# Design review: an antibody Fv against a Micromonosporaceae LuxR-type protein

The target is an HTH luxR-type domain-containing protein from Micromonosporaceae, possibly a single domain of it.

Target sequence: MSHMELTARERAILRLLGEGHTDGVVAERLGISLRTIAYTMRSLMDRLGVENRFQLGLVLGAAEAGEPAGSEPPE

Starting Fv: VH: QVQLQQPGADLVRPGVSVKLSCKASGYNFLIFAMNWVKQRPGQGLEWIGMIQPLLGVTRLSQKFKDKATLTVDKSSSTAYMQLSSPTSEDSAVYYCARMATSNKAFAYWGQGTLVTVSA VL: DIVLTQSPASLTVSLGQRATISCRASKSVYIDGINLLEWYQQKPGQPPKLLIYRASNLESGIPARFSGSGSRTDFTLTINPVEADDVATYYCQQTYQYPTTFGGGTKLEIK

A model of the two together, with the target as the first chain:
Amino acid sequence: MSHMELTARERAILRLLGEGHTDGVVAERLGISLRTIAYTMRSLMDRLGVENRFQLGLVLGAAEAGEPAGSEPPE
Amino acid sequence: QVQLQQPGADLVRPGVSVKLSCKASGYNFLIFAMNWVKQRPGQGLEWIGMIQPLLGVTRLSQKFKDKATLTVDKSSSTAYMQLSSPTSEDSAVYYCARMATSNKAFAYWGQGTLVTVSA
Amino acid sequence: DIVLTQSPASLTVSLGQRATISCRASKSVYIDGINLLEWYQQKPGQPPKLLIYRASNLESGIPARFSGSGSRTDFTLTINPVEADDVATYYCQQTYQYPTTFGGGTKLEIK
């Protein structure tokens, strides 16, 4: 259910950021501009009511932890 | 389907704080910001602020910084707005509202609570 | 704060005619190809109802006789043809910067 609350672009950006890539690398890999990344992240953060990416990570992490099946932690 | 449930009215004595509620259902309450909007009778709409329910992070418009306090009860999926020291200028309909899933428009609104401040 | 000025303050039209409502922003609400300007309908005793988001996108479930146009600072809501159910007050909103602000409203009446 949490994946249905994000756009495809948001999911792609977040996956690459979660892998430790910079905005520049994300922009290059997705074929989008740095400004598009900045706007996409700001829009997401406004809708979720967070002020920075650390808070965004806390909210998104909590949303995933509440999902059943396929959430087994890596060892 | 997203629903935001508010009581229809609240009669308030001057100076006695009032706490308005907004019960959310049909979505993950902890993920999306809850917004509050004021509408005085026969007048336009004013944004009061918003709260992130999981973290408790708030943003208030400057006008309401010393008037409104936003909180949540995570277990009941309920957002609250407390009005301190109410005066006649606080008599209004108060809405809770949520942005759309994929854009910043206010797609979901409660029915509003009419607050009447009288002696 | 961004001030949104709506005109006219009130409008009376006949059934079947075209209604045009203007919203002007004191600052551009445009970023990266997107106009962060929304339109709402409000009937007495009801909350606002979203009609148009991002200036020109029709919200799901809203009749196609509603449309939005404009860019940057000048925006228009058009209702064509006007039906009896359209008697309401209409508000624009900018979501470009905090605090998000609303226009003063335009009251539509039918003759």

The site centers on target D46, R47, L48 and G49, where a helix runs into a loop. Heavy CDR-H1 and CDR-H2 hydrogen-bond to this backbone and cover a hydrophobic patch of target L48, L58, V59, A62 and A63. CDR-H3 meets target D46 and R47, while light CDR-L1 lies over target R35 and Y39.

Binder residues are marked heavy or light and numbered sequentially along each chain. All structures and outcomes here are computed, and none is measured in a laboratory. Each variant is compared with the baseline, the best design up to that point.

## Heavy T101D and light Y98N

Heavy T101D with light Y98N leaves predicted affinity about the same. In CDR-H3, heavy D101 keeps the backbone hydrogen bond to target R47 but loses contact with E5. In CDR-L3, the shorter light N98 gives up the hydrogen bond to target D46, which appears dispensable here. The starting design remains the baseline.

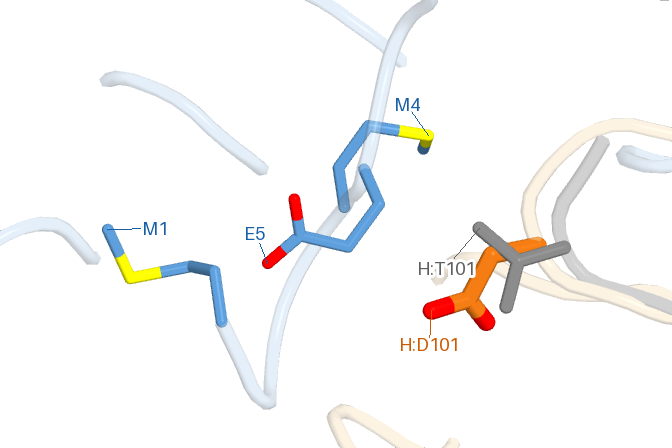
Heavy T101D near target M1, M4 and E5, with the old side chain gray, the new one orange and target residues blue. Only one of the repeated predictions is pictured each time, with dashes for its possible hydrogen bonds; the text follows the consensus of the predictions, so the two can differ.

## Heavy I31L and light Y98N

Predicted affinity is lower with heavy I31L and light Y98N. Heavy I31 in CDR-H1 touches target L48, V59 and A63, whereas leucine reaches only L48. Light N98 has no lasting contact. Since that replacement is tolerated in the previous variant, leucine's different branching is the likelier cause.

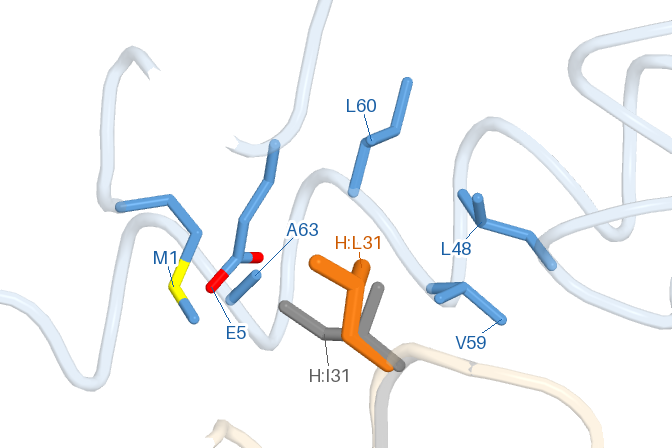
Heavy I31L among target M1, E5, L48, V59, L60 and A63.

## Heavy T58M and A100V

With heavy T58M and A100V, predicted affinity is much lower. Heavy M58 in CDR-H2 loses a marginal contact with target E51, and heavy V100 in CDR-H3 gains a backbone hydrogen bond to target R47. Elsewhere, heavy V57 leaves target E51 and light I31 leaves target Y39. The larger side chains may shift the loops, but their own contacts do not explain the drop.

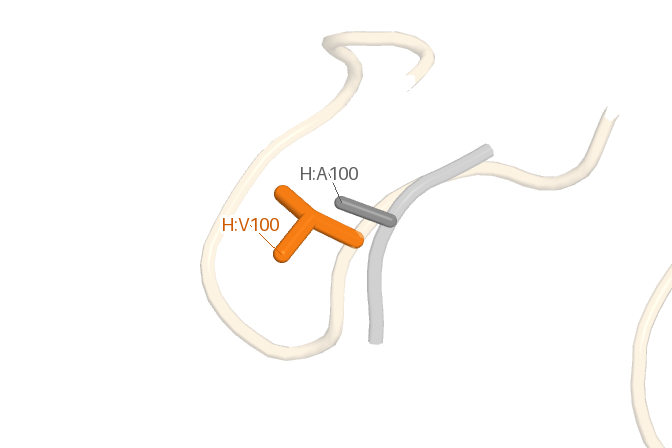
Heavy A100V, with no target residue near enough to show.

## Heavy K104N and light I34E

Heavy K104N with light I34E gives higher predicted affinity. In CDR-H3, heavy K104 forms a salt bridge with target D46; asparagine instead hydrogen-bonds to the backbone and side chain of target S43 while staying against R47. A short polar group may fit this helix better. Light E34 in CDR-L1 only grazes target Y39, where isoleucine rests firmly, but light D32 gains contact with target T36 and Y39. Both replacements enter the baseline.

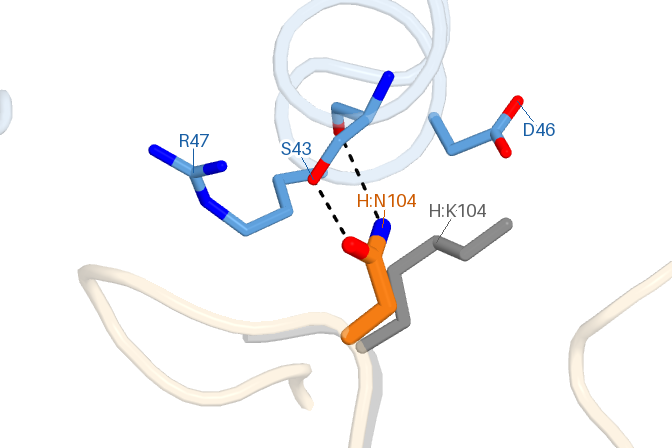
Heavy K104N beside target S43, D46 and R47.

## Heavy R59E and light D32F

Predicted affinity is far lower for heavy R59E with light D32F. Heavy E59 in CDR-H2 brings a negative charge close to target E51. Light F32 lies against target A38 and Y39 but cannot make aspartate's hydrogen bond to T36. Heavy N104 also loses its bond to the target S43 backbone. Repulsion and lost polar contacts could both contribute.

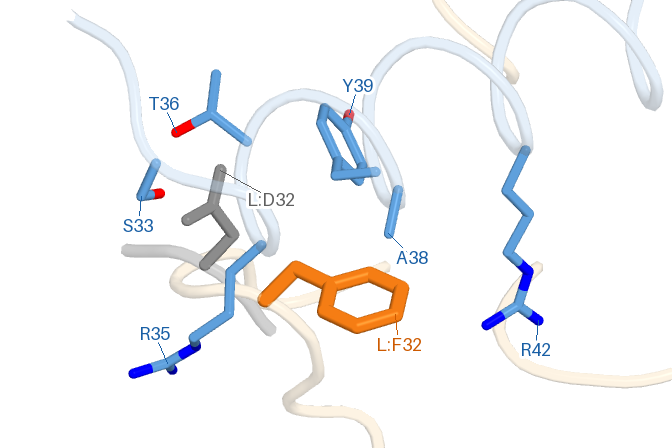
Light D32F near target R35, T36, A38, Y39 and R42.

## Heavy I31F and light Y30N

Combining heavy I31F with light Y30N lowers predicted affinity. Heavy F31 gains target M4 and A62 but loses L48, while neither residue at light 30 holds a target contact. The ring may suit this patch less well than compact isoleucine, though the pair leaves the cause open.

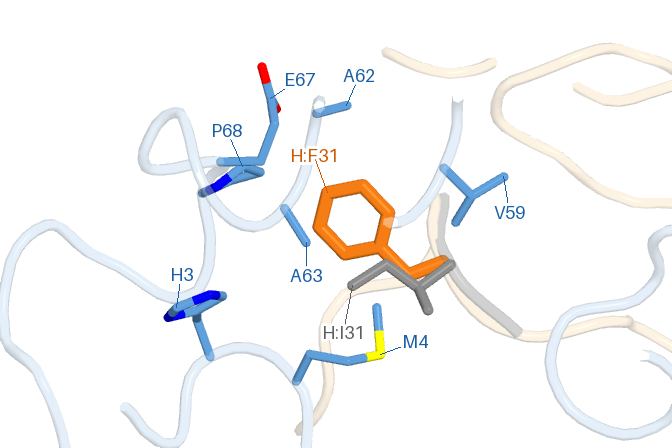
Heavy I31F near target M4, V59, A62 and A63.

## Heavy L55K and light Y98G

Heavy L55K and light Y98G make predicted affinity much lower. Heavy L55 in CDR-H2 covers target Q55, L58 and V59; lysine retains only L58 and brings charge to a hydrophobic surface, which is probably costly. Light G98 loses the bond to target D46 and may also loosen CDR-L3.

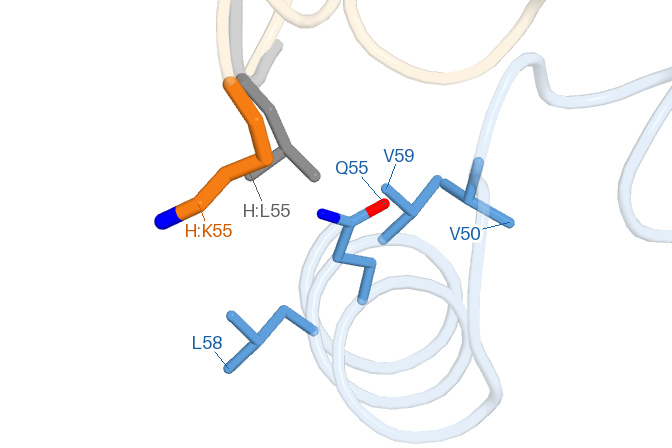
Heavy L55K beside target V50, Q55, L58 and V59.

## Light T95R and Y96Q

Predicted affinity is higher with light T95R and Y96Q. Both CDR-L3 positions engage target R42 less, and light 96 loses its backbone hydrogen bond, so local contacts do not explain the gain. The Fv may settle differently: heavy T101 now hydrogen-bonds to the target M4 backbone, heavy F32 trades target L48 for R47, and heavy I31 leaves target V59. The pair joins the baseline.

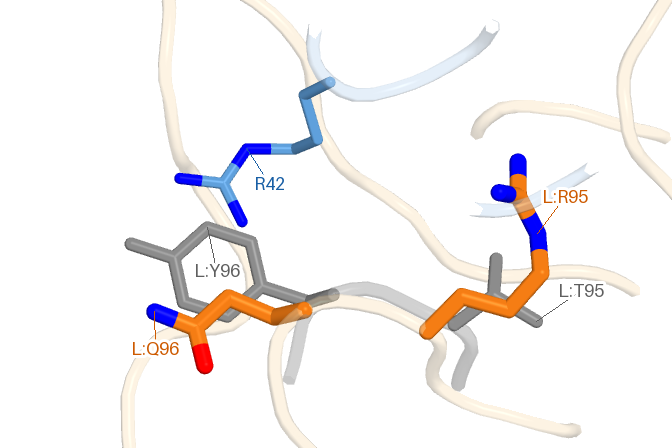
Light T95R and Y96Q with target R42.

## Heavy Y27W and A33L

For heavy Y27W with A33L, both in CDR-H1, predicted affinity is far lower. Heavy 27 makes no stable target contact either way. Heavy L33 presses against target R47, L48 and G49 but loses alanine's backbone-to-backbone hydrogen bond with R47. Heavy M50, Q52 and M99 also lose contacts, suggesting that the added bulk pushes the surfaces apart.

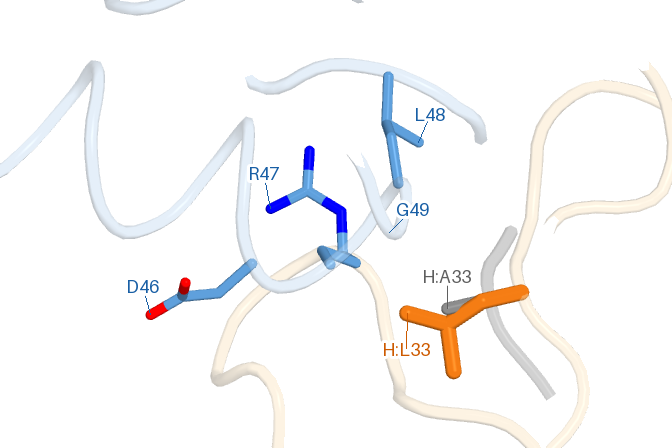
Heavy A33L beside target D46, R47, L48 and G49.

## Heavy R59S and light Y30F

Predicted affinity hardly moves with heavy R59S and light Y30F. Serine loses only a faint contact with target E51, and phenylalanine brushes target R35 as tyrosine does. Both positions seem peripheral, and the baseline stands.

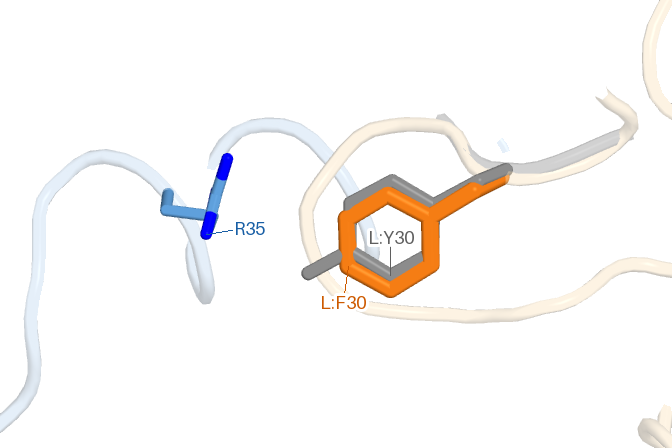
Light Y30F near target R35.

## Heavy R59L and N104D

Heavy R59L with N104D yields similar predicted affinity. Heavy L59 drops the weak contact with target E51. Heavy D104 still hydrogen-bonds to target S43, though no longer to its backbone, and forms a salt bridge with R47. The exchange appears even and is not carried forward.

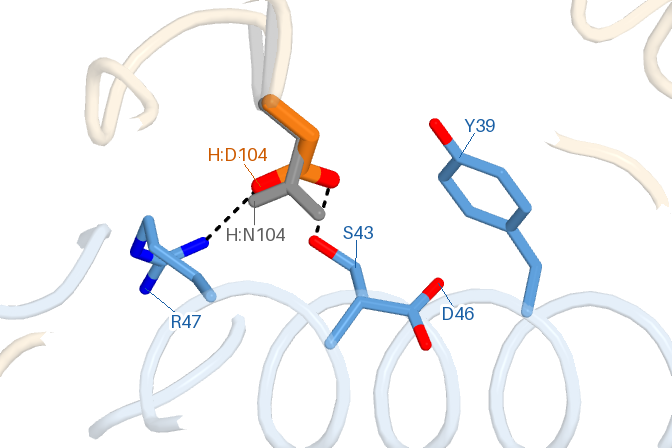
Heavy N104D with target Y39, S43, D46 and R47.

## Light I31L and E34I

With light I31L and E34I, predicted affinity is essentially unchanged. The two positions keep their contacts with target R42 and Y39, respectively. Restoring light I34 has no evident cost, which points to heavy K104N as the likelier source of the earlier gain.

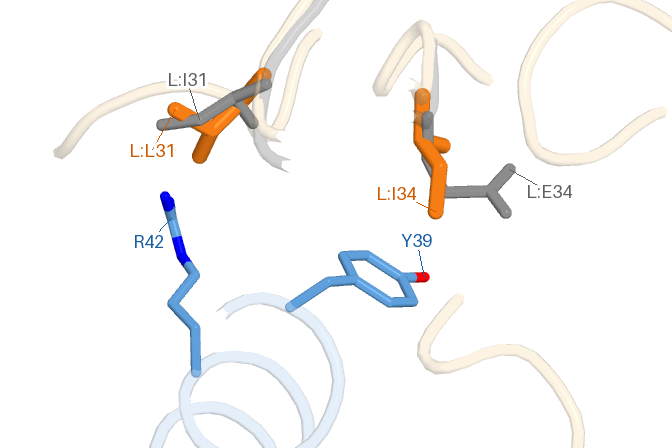
Light I31L and E34I beside target Y39 and R42.

## Heavy I31V and light Y30I

Heavy I31V plus light Y30I keeps predicted affinity level. Valine retains target M1, E5 and L48 but loses A63, and light I30 loses a glancing contact with target R35. Unlike leucine and phenylalanine, valine shares isoleucine's beta branching, so shape may matter more than reach at heavy 31.

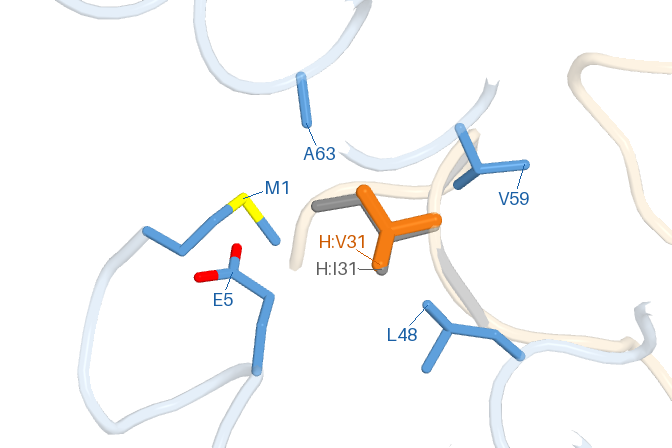
Heavy I31V among target M1, E5, L48, V59 and A63.

## Heavy F32Y and A33K

Predicted affinity is lower with heavy F32Y and A33K. Tyrosine adds a hydrogen bond to the target E5 backbone. Lysine keeps the backbone bond with target R47 and adds a salt bridge and hydrogen bond to D46. However, heavy I31 loses target M1 and L48, and heavy Q52 loses target V59. Crowding at heavy 33 plausibly outweighs the new polar contacts.

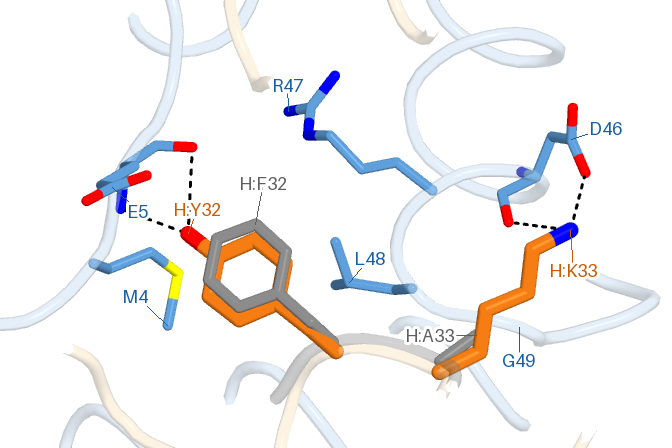
Heavy F32Y and A33K with target M4, E5 and D46 through G49.

## Heavy L30R and light Y30S

Heavy L30R and light Y30S make little difference to predicted affinity. The original residues only skim target V59 and R35, respectively, and neither replacement holds a contact. Polar side chains seem acceptable at these edges.

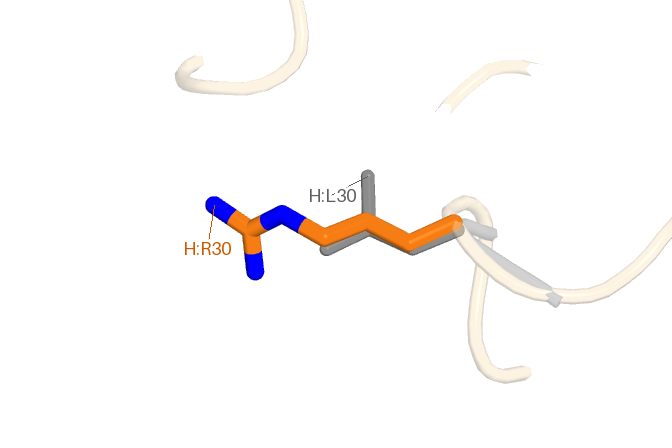
Heavy L30R, with no target residue close enough to draw.

## Heavy A33V and light G33W

Heavy A33V with light G33W gives much lower predicted affinity. Valine keeps the backbone bond with target R47 and touches G49, yet heavy M50, Q52 and M99 lose the same contacts as with heavy A33L. That again suggests too little room. Light W33 rests on target R35, and losing a flexible glycine in CDR-L1 may add to the cost.

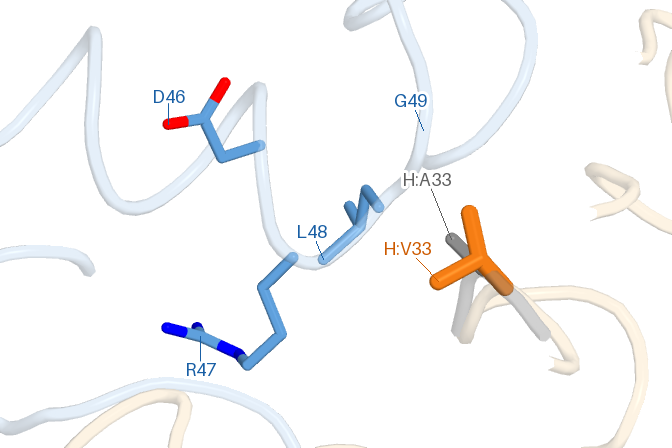
Heavy A33V beside target D46, R47, L48 and G49.

## Heavy N104D and light Y30M

Predicted affinity stays about the same with heavy N104D and light Y30M. Aspartate again hydrogen-bonds to target S43 and pairs with R47, while methionine loses the slight contact with target R35. The baseline is retained.

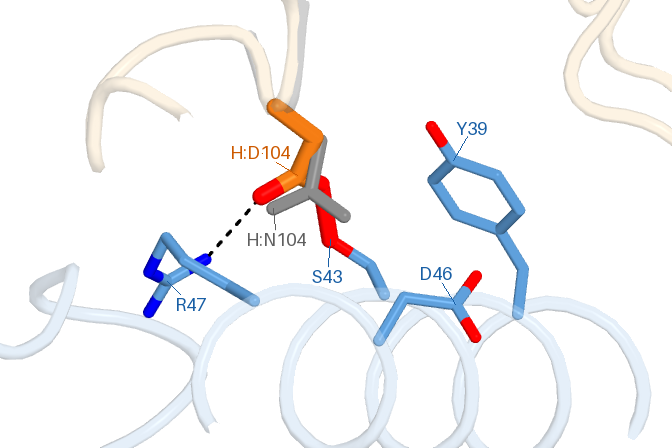
Heavy N104D near target Y39, S43, D46 and R47.

## The resulting design

The best design carries heavy K104N and light I34E, T95R and Y96Q. Its predicted affinity is much higher than that of the starting Fv, and its interface is modelled with confidence.

Final Fv: VH: QVQLQQPGADLVRPGVSVKLSCKASGYNFLIFAMNWVKQRPGQGLEWIGMIQPLLGVTRLSQKFKDKATLTVDKSSSTAYMQLSSPTSEDSAVYYCARMATSNNAFAYWGQGTLVTVSA VL: DIVLTQSPASLTVSLGQRATISCRASKSVYIDGENLLEWYQQKPGQPPKLLIYRASNLESGIPARFSGSGSRTDFTLTINPVEADDVATYYCQQRQQYPTTFGGGTKLEIK

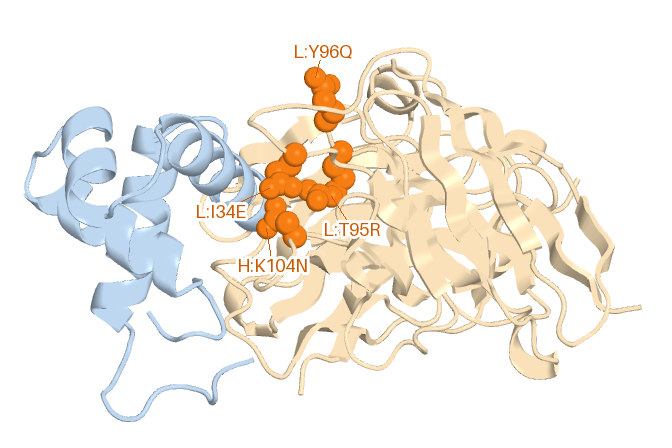
The final complex, with the target pale blue, the binder pale orange and side chains that differ from the start as orange spheres.

## What this target wants

The predictions favor a close approach to the backbone of target R47 through G49, held by hydrogen bonds from heavy A33 and Q52 and flanked by heavy F32, M50, M99 and T101. Heavy 33 is best kept small, since variants with leucine, valine or lysine all have lower predicted affinity. Heavy 31 favors isoleucine or valine, heavy L54 and L55 cover the hydrophobic patch, and heavy 104 suits asparagine or aspartate facing target S43 and R47.

On the light chain, the favored design places D32 against target Y39 and in a salt bridge with target R42. Light R95 and Q96 help as a pair, apparently indirectly, and light 30 accepts varied side chains.

The predictions argue against lysine at heavy 55, an acid at heavy 59 near target E51, and added bulk at heavy 58 and 100 or light 32 and 33. These cautions come from paired replacements, so each residue's share remains uncertain.